Changing a nanobody to fit a winged helix-turn-helix regulator

The site on this winged helix-turn-helix transcriptional regulator from Pseudomonadota posed a mixed chemical problem. It combined greasy helical side chains, a glycine-rich loop with exposed backbone, and scattered acidic groups. A binder had to cover the first while replacing the water around the other two. All structures and effects of sequence changes described here were computed rather than measured.

Target sequence: MQKNAHRAVELLKCLSNEYRLMLICTLAGGELSVGELNQCMPFLSQSALSQHLAVLRDAGLVNTQRQSQSIVYYLSDSPGLELVEKLNQIYSDAAETE

Starting nanobody: QVKLEESGGGSVQTGGSLRLTCAASGRTSFIGVMGWFRQAPGKEREFVSGIALNRGSTGYADSVKGRFTISRDNAKNTVDLQMNSLKPEDTAIYYCAAGILRGREWSESNFSYWGQGTQVTVSS

A model of the two together, with the target as the first chain:
């Protein structure tokens, strides 16, 4: 179906970034604020981190919630997470054998 | 290909204690949370307790708060549920479960991998 191919390509474009994949894996244990995410990935500027989070949110892979004066991010219920799970499985196997 | 194996179930009198252990093996790199659910005869499976593997934050069902404690051991790749002050209503099959935390709540749908279950029986 043309609609399914378009959705798959958009998902793949979103996931074609090392930092966005790392963000998804970091959020697998639950919600985190931007500050907490930056502590996990201190090699990104806050502006770069925010841009990656916006791409993930626009693709429907993360949601937000306002908590007092901060925003927390958490994984949405998206089929794209199954693809990330498979990719992590593949690369964990390769790392173990290297 | 995640395997979850429970141990530590059994029978105990009211007021007693049991410690359940869940060992995870296989490809666990995309597991963010682990936890316990239980199912009594004729009832729906219900959440008991969960723990985030990255930060160690925990959740508990109201019925077990103050009596049950969940913990993890990164070196052994295990999660334990210490159950104190057991009551007959805690009698159930306890299932270890693992997954990723989608959303903000400890719902059954967040858990993709399940153990076979272990029986806990609390007699009066």

Numbering runs sequentially along each chain, without an antibody scheme. The binder met the target through three loops: CDR1 around position 30, CDR2 around 55 and CDR3 from about 100. At the start, its Phe30 lay against the target's Ile24, Cys25, Val84, Glu85 and Asn88. Every change below was made in the binder.

The first step put arginine in place of Leu53, threonine in place of Arg55 and tyrosine in place of Arg104, and was predicted to rank below the starting design. No reliable pose emerged. The two original arginines had formed salt bridges with the target's Glu36 and Glu31 respectively, which neutral replacements could not reproduce.

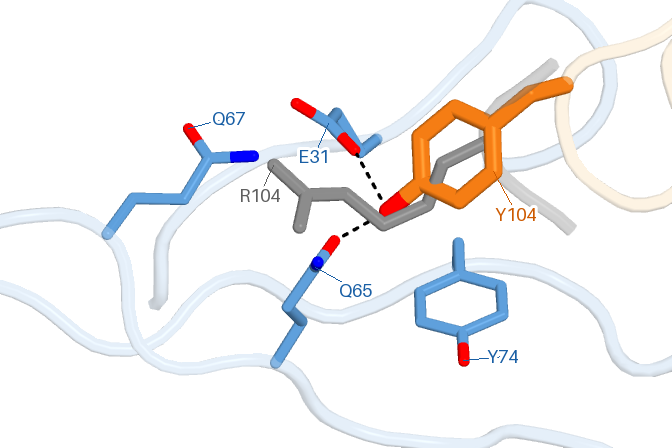
Tyrosine in place of Arg104 near target Glu31, Gln65 and Tyr74, with the old side chain gray, the new one orange and target residues blue. In every panel, a dashed line is a polar contact in that particular model; the discussion ignores those that don't recur across predictions.

With isoleucine in place of Phe30 and proline in place of Leu101, the binder was expected to grip more loosely, and its placement was uncertain. Isoleucine offered less surface to the helices, while proline lacked the backbone NH that may have served Leu101's hydrogen bond with target Ala28.

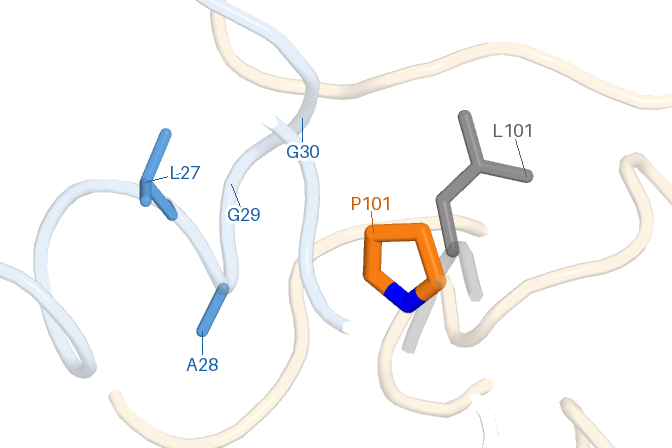
Proline in place of Leu101, beside target Ala28, Gly29 and Gly30.

Asparagine in place of Arg102, phenylalanine in place of Gly103 and glutamate in place of Arg104 brought a large drop in predicted binding, with no dependable pose. Arg102 had touched target Leu81, and Gly103 had bonded backbone to backbone with Leu75. Glutamate at 104 would have faced the like charge of target Glu31, a plausible contributor.

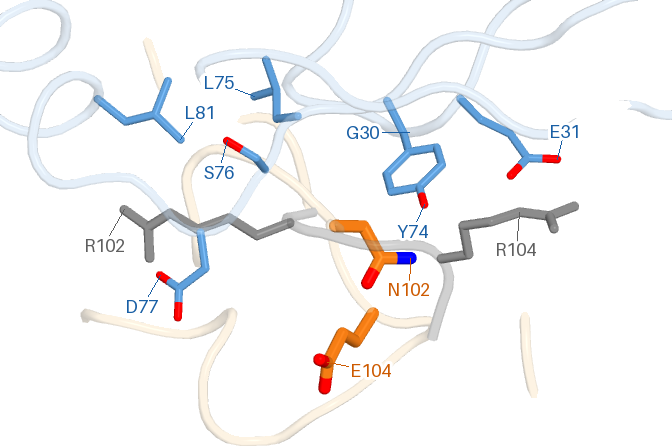
Asparagine at 102 and glutamate at 104, laid onto the earlier pose near target Glu31, Asp77 and Leu81.

With arginine in place of Leu53 and serine in place of Arg102, the binder outperformed the starting design in the prediction, and became the working design. Leu53 had made no lasting contact, whereas Arg53 hydrogen-bonded to the backbone of target Cys25, Thr26 and Gly29. The neighbouring Asn54 gained backbone bonds too. Ser102 traded target Leu81 for contact with Leu75 and a hydrogen bond to Asp77. Satisfying exposed backbone probably helped, though neither change was tested alone.

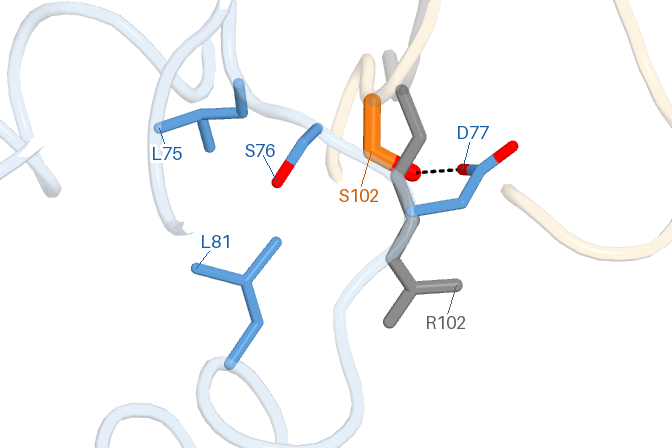
Serine in place of Arg102, near target Leu75, Asp77 and Leu81.

Threonine in place of Gly32 and histidine in place of Gly103 compromised predicted affinity. Thr32 gained a hydrogen bond to the backbone of target Ala28, and His103 bonded to the backbone of Ser76 instead of Leu75. However, the binder's Phe30 lost target Ile24 and Cys25, and its Ser29 lost Asn88. New local contacts seemed to come at the expense of existing ones.

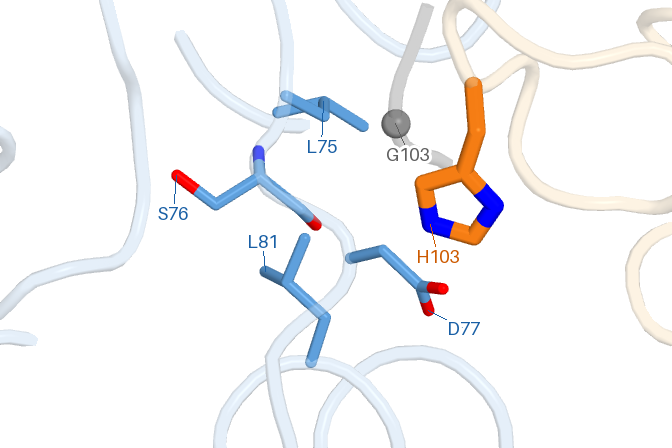
Histidine in place of Gly103 near target Leu75, Ser76 and Asp77, with the old binder laid onto the new pose.

Tyrosine in place of Asn54 and arginine in place of Ser112 made the modelled binder stick far less tightly, leaving its pose unresolved. Ser112 had only grazed target Glu85, but Asn54 had bonded to the backbone of Thr26, Gly29 and Gly30. A bulky ring was probably a poor substitute for that compact amide.

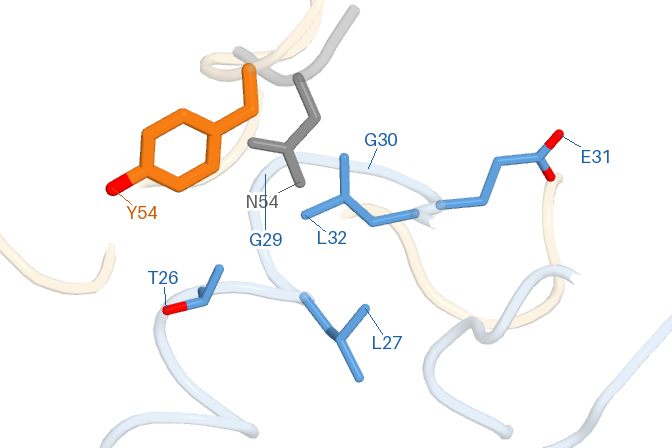
Tyrosine in place of Asn54, near target Thr26, Gly29 and Leu32.

Tyrosine in place of Gly32, glutamine in place of Ala52 and leucine in place of Arg104 placed the predicted complex far below the working design. No trustworthy pose was found. Both small residues had skimmed target Gly29, so crowding was possible, and leucine could not pair with Glu31 as arginine had.

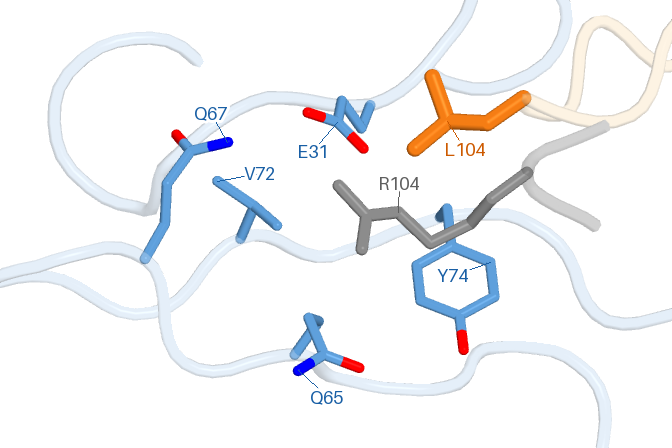
Leucine in place of Arg104, laid onto the earlier pose near target Glu31, Gln65 and Tyr74.

Given lysine in place of Gly32, tyrosine in place of Asn54 and lysine in place of Tyr113, the binder was expected to hold much more loosely, and could not be placed with confidence. Besides disturbing two positions beside the glycine-rich loop, this step removed the tyrosine that had hydrogen-bonded to target Glu85.

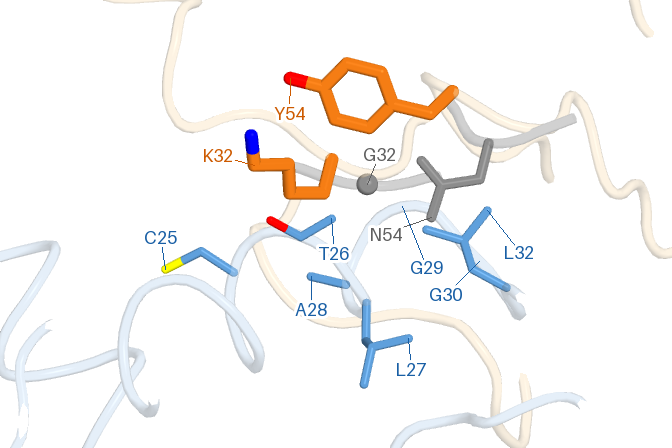
Tyrosine at 54 and lysine at 32, near target Thr26, Ala28 and Gly29.

Tyrosine in place of Arg104 and alanine in place of Ser112 decreased predicted binding. Tyr104 lay against target Glu31, Gln65 and Tyr74 and hydrogen-bonded to the first two, but the salt bridge was gone. Ala112, like serine, only brushed Glu85. The lost charge or the lost hydroxyl could have been responsible.

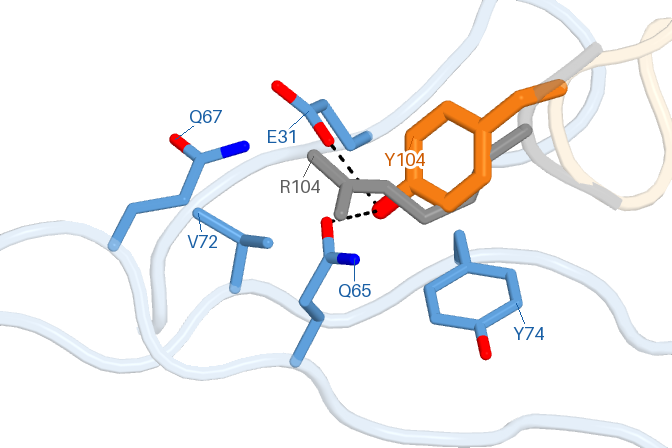
Tyrosine in place of Arg104, among target Glu31, Gln65 and Tyr74.

With glutamine in place of Arg27, proline in place of Gly32 and aspartate in place of Arg53, the binder badly underperformed the working design in the prediction. Its pose was unreliable. Arg27 had rested on target Ser92, and Arg53 had reached the backbone of Cys25 and Thr26. Aspartate, short and negative, could not donate hydrogen bonds to carbonyls as arginine could.

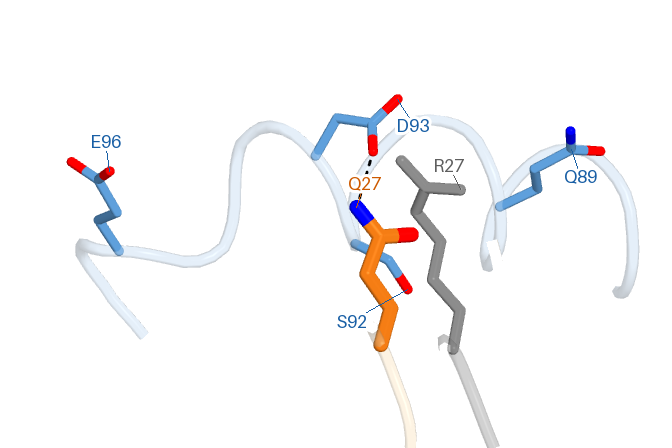
Glutamine in place of Arg27, near target Ser92, Asp93 and Glu96.

Serine in place of Gly32 and methionine in place of Tyr113 severely reduced predicted affinity, with no clear pose. Methionine lacked the hydroxyl suited to target Glu85. Even serine may have been too much beside Ala28 and Gly29, but the two effects could not be separated.

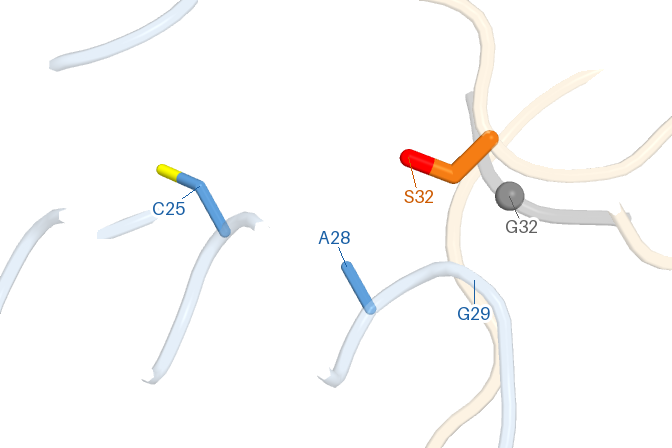
Serine in place of Gly32, near target Cys25, Ala28 and Gly29.

Arginine in place of both Leu101 and Ser102, with tyrosine in place of Arg104, made the modelled binder stick more tightly, and all three were carried forward. Arg101 kept the backbone bond to target Ala28. Arg102 formed salt bridges with Asp77 and Glu85 and touched Leu81. Tyr104 made the same contacts as in the earlier step that carried Ala112, while the binder's Arg55 now paired with Glu31 as well as Glu36. Positive charge elsewhere may have offset its removal at 104.

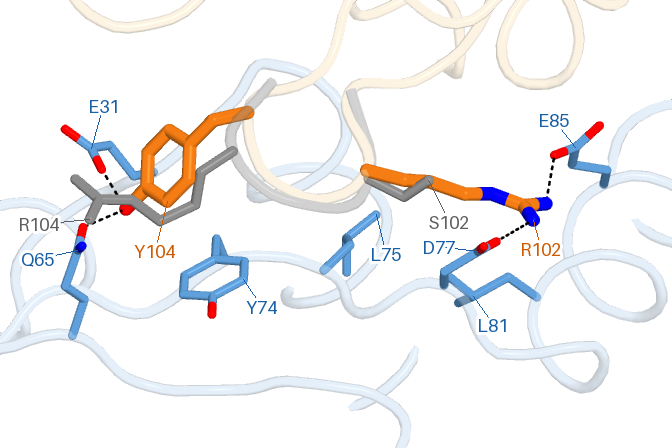
Tyrosine at 104 and arginine at 102, near target Glu31, Tyr74, Asp77 and Glu85.

Tyrosine in place of Arg53, aspartate in place of Asn54 and glutamate in place of Arg55 were predicted to rank far below the new working design. No convincing pose remained. These changes stripped CDR2 of side chains suited to backbone carbonyls and set negative charge near target Glu31 and Glu36, where repulsion was likely.

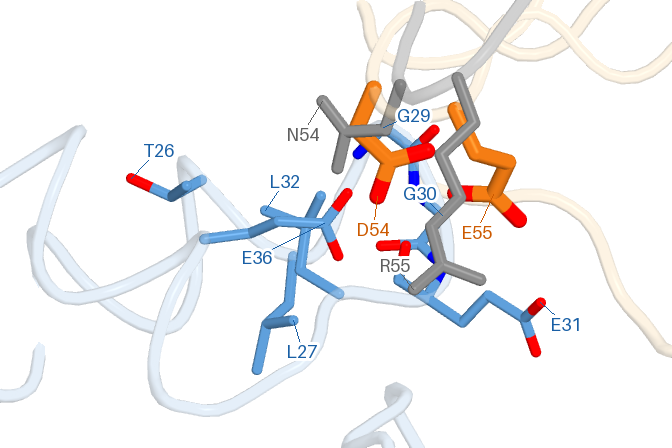
Aspartate at 54 and glutamate at 55, laid onto the earlier pose near target Gly29, Glu31 and Glu36.

Once leucine stood in place of both Asn54 and Arg102, the expected grip was much looser and the pose doubtful. Leucine resembled asparagine in size, but its side chain could neither hydrogen-bond to the target's backbone nor replace arginine's salt bridges with Asp77 and Glu85.

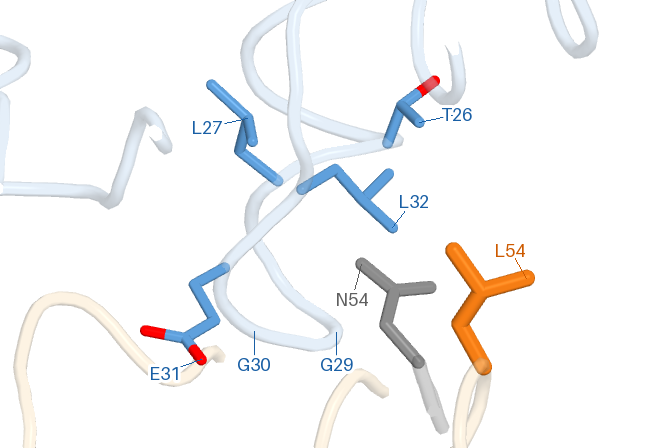
Leucine in place of Asn54, laid onto the earlier pose near target Thr26, Gly29 and Gly30.

Histidine in place of Arg55 and asparagine in place of Arg102 caused a steep fall in computed binding, without a credible pose. Both replacements were polar, but shorter and largely uncharged. They probably could not maintain the pairings with target Glu31 and Glu36 on one side, or Asp77 and Glu85 on the other.

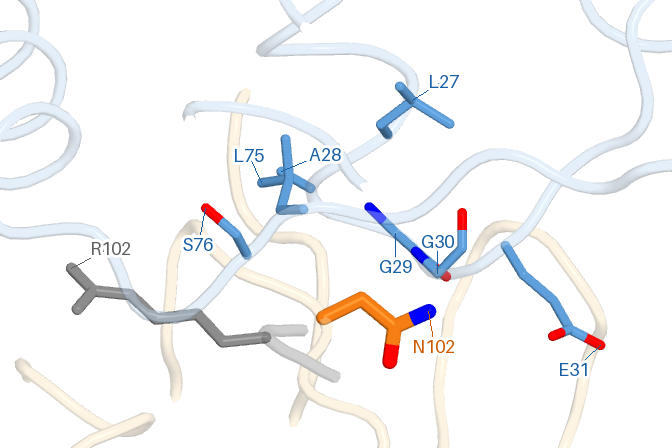
Asparagine in place of Arg102, laid onto the earlier pose near target Ala28, Leu75 and Ser76.

With tyrosine in place of Gly32, histidine in place of Arg55 and asparagine in place of Tyr104, the modelled binder fell far short of the working design and had no settled position. Added bulk at 32 and lost charge at 55 were again suspects, and asparagine offered less reach toward target Gln65 and Tyr74.

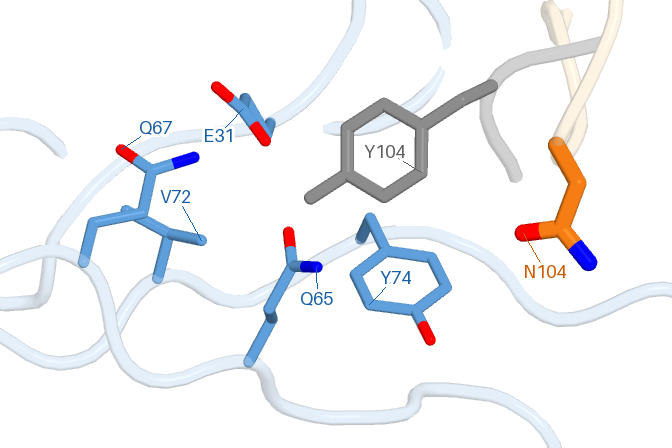
Asparagine in place of Tyr104, laid onto the earlier pose near target Glu31, Gln65 and Tyr74.

Histidine in place of Arg102 and leucine in place of Tyr113 greatly weakened predicted affinity. His102 touched target Leu75 and Leu81 but formed no salt bridges. The pose shifted, and hydrogen bonds from the binder's Tyr104 to Glu31 and Ser112 to Glu85 disappeared. Neither residue at 113 made steady target contact here, although an indirect effect remained possible.

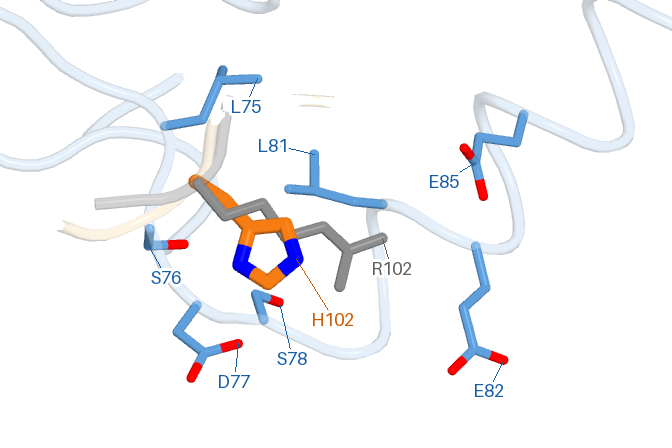
Histidine in place of Arg102, near target Asp77, Leu81 and Glu85.

Leucine in place of Ala52 and asparagine in place of Ser57 made the binder stick more tightly in the prediction, and both were kept. The contacts did not explain why. Leu52 only grazed target Gly29 and Gly30, position 57 still had no lasting contact, and Arg102 even lost its salt bridge to Asp77.

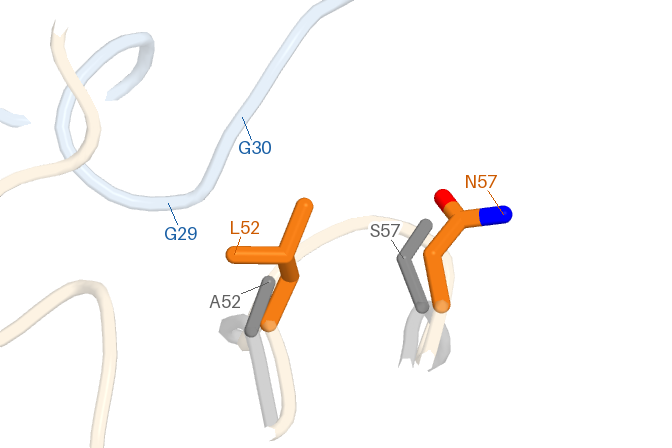
Leucine at 52 and asparagine at 57, with target Gly29 and Gly30.

That design was the best overall, predicted to bind far better than the start and with a confidently modelled interface. It carried Leu52, Arg53, Asn57, Arg101 and Tyr104, with position 102 back at its original arginine.

Final nanobody: QVKLEESGGGSVQTGGSLRLTCAASGRTSFIGVMGWFRQAPGKEREFVSGILRNRGNTGYADSVKGRFTISRDNAKNTVDLQMNSLKPEDTAIYYCAAGIRRGYEWSESNFSYWGQGTQVTVSS

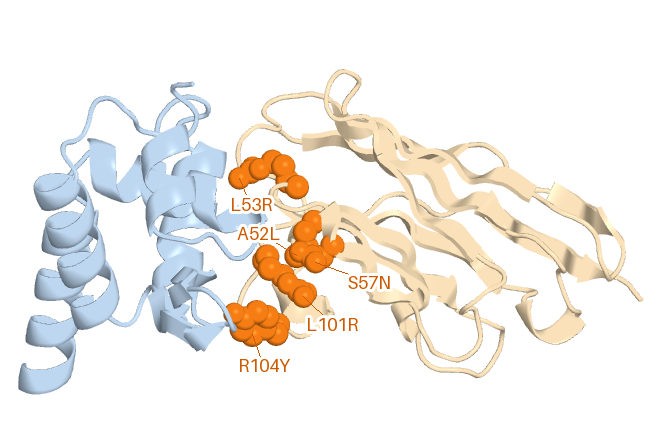
The whole final complex, with the target pale blue, the binder pale orange and side chains that differ from the start as orange spheres.

The predictions favored a large hydrophobic side chain, Phe30, against the target's helices, and hydrogen-bond donors, Arg53 and Asn54, along its backbone from Cys25 to Gly30. They favored positive charge at binder position 55, facing Glu31 and Glu36, and backbone bonds from Arg101 and Gly103 to target Ala28 and Leu75. Arginine and serine at 102 each featured in a gain, so a salt bridge there did not appear essential. Position 104 suited a long or aromatic side chain able to bond to target Glu31 and cover Tyr74, with tyrosine favored only alongside arginines at 101 and 102.

The predictions disfavored variants with acids at 53 to 55 or 104, proline at 101, or replacements for Gly32, Asn54, Gly103 or Tyr113. Because changes always came in groups, these were recurring or chemically plausible warnings rather than isolated effects.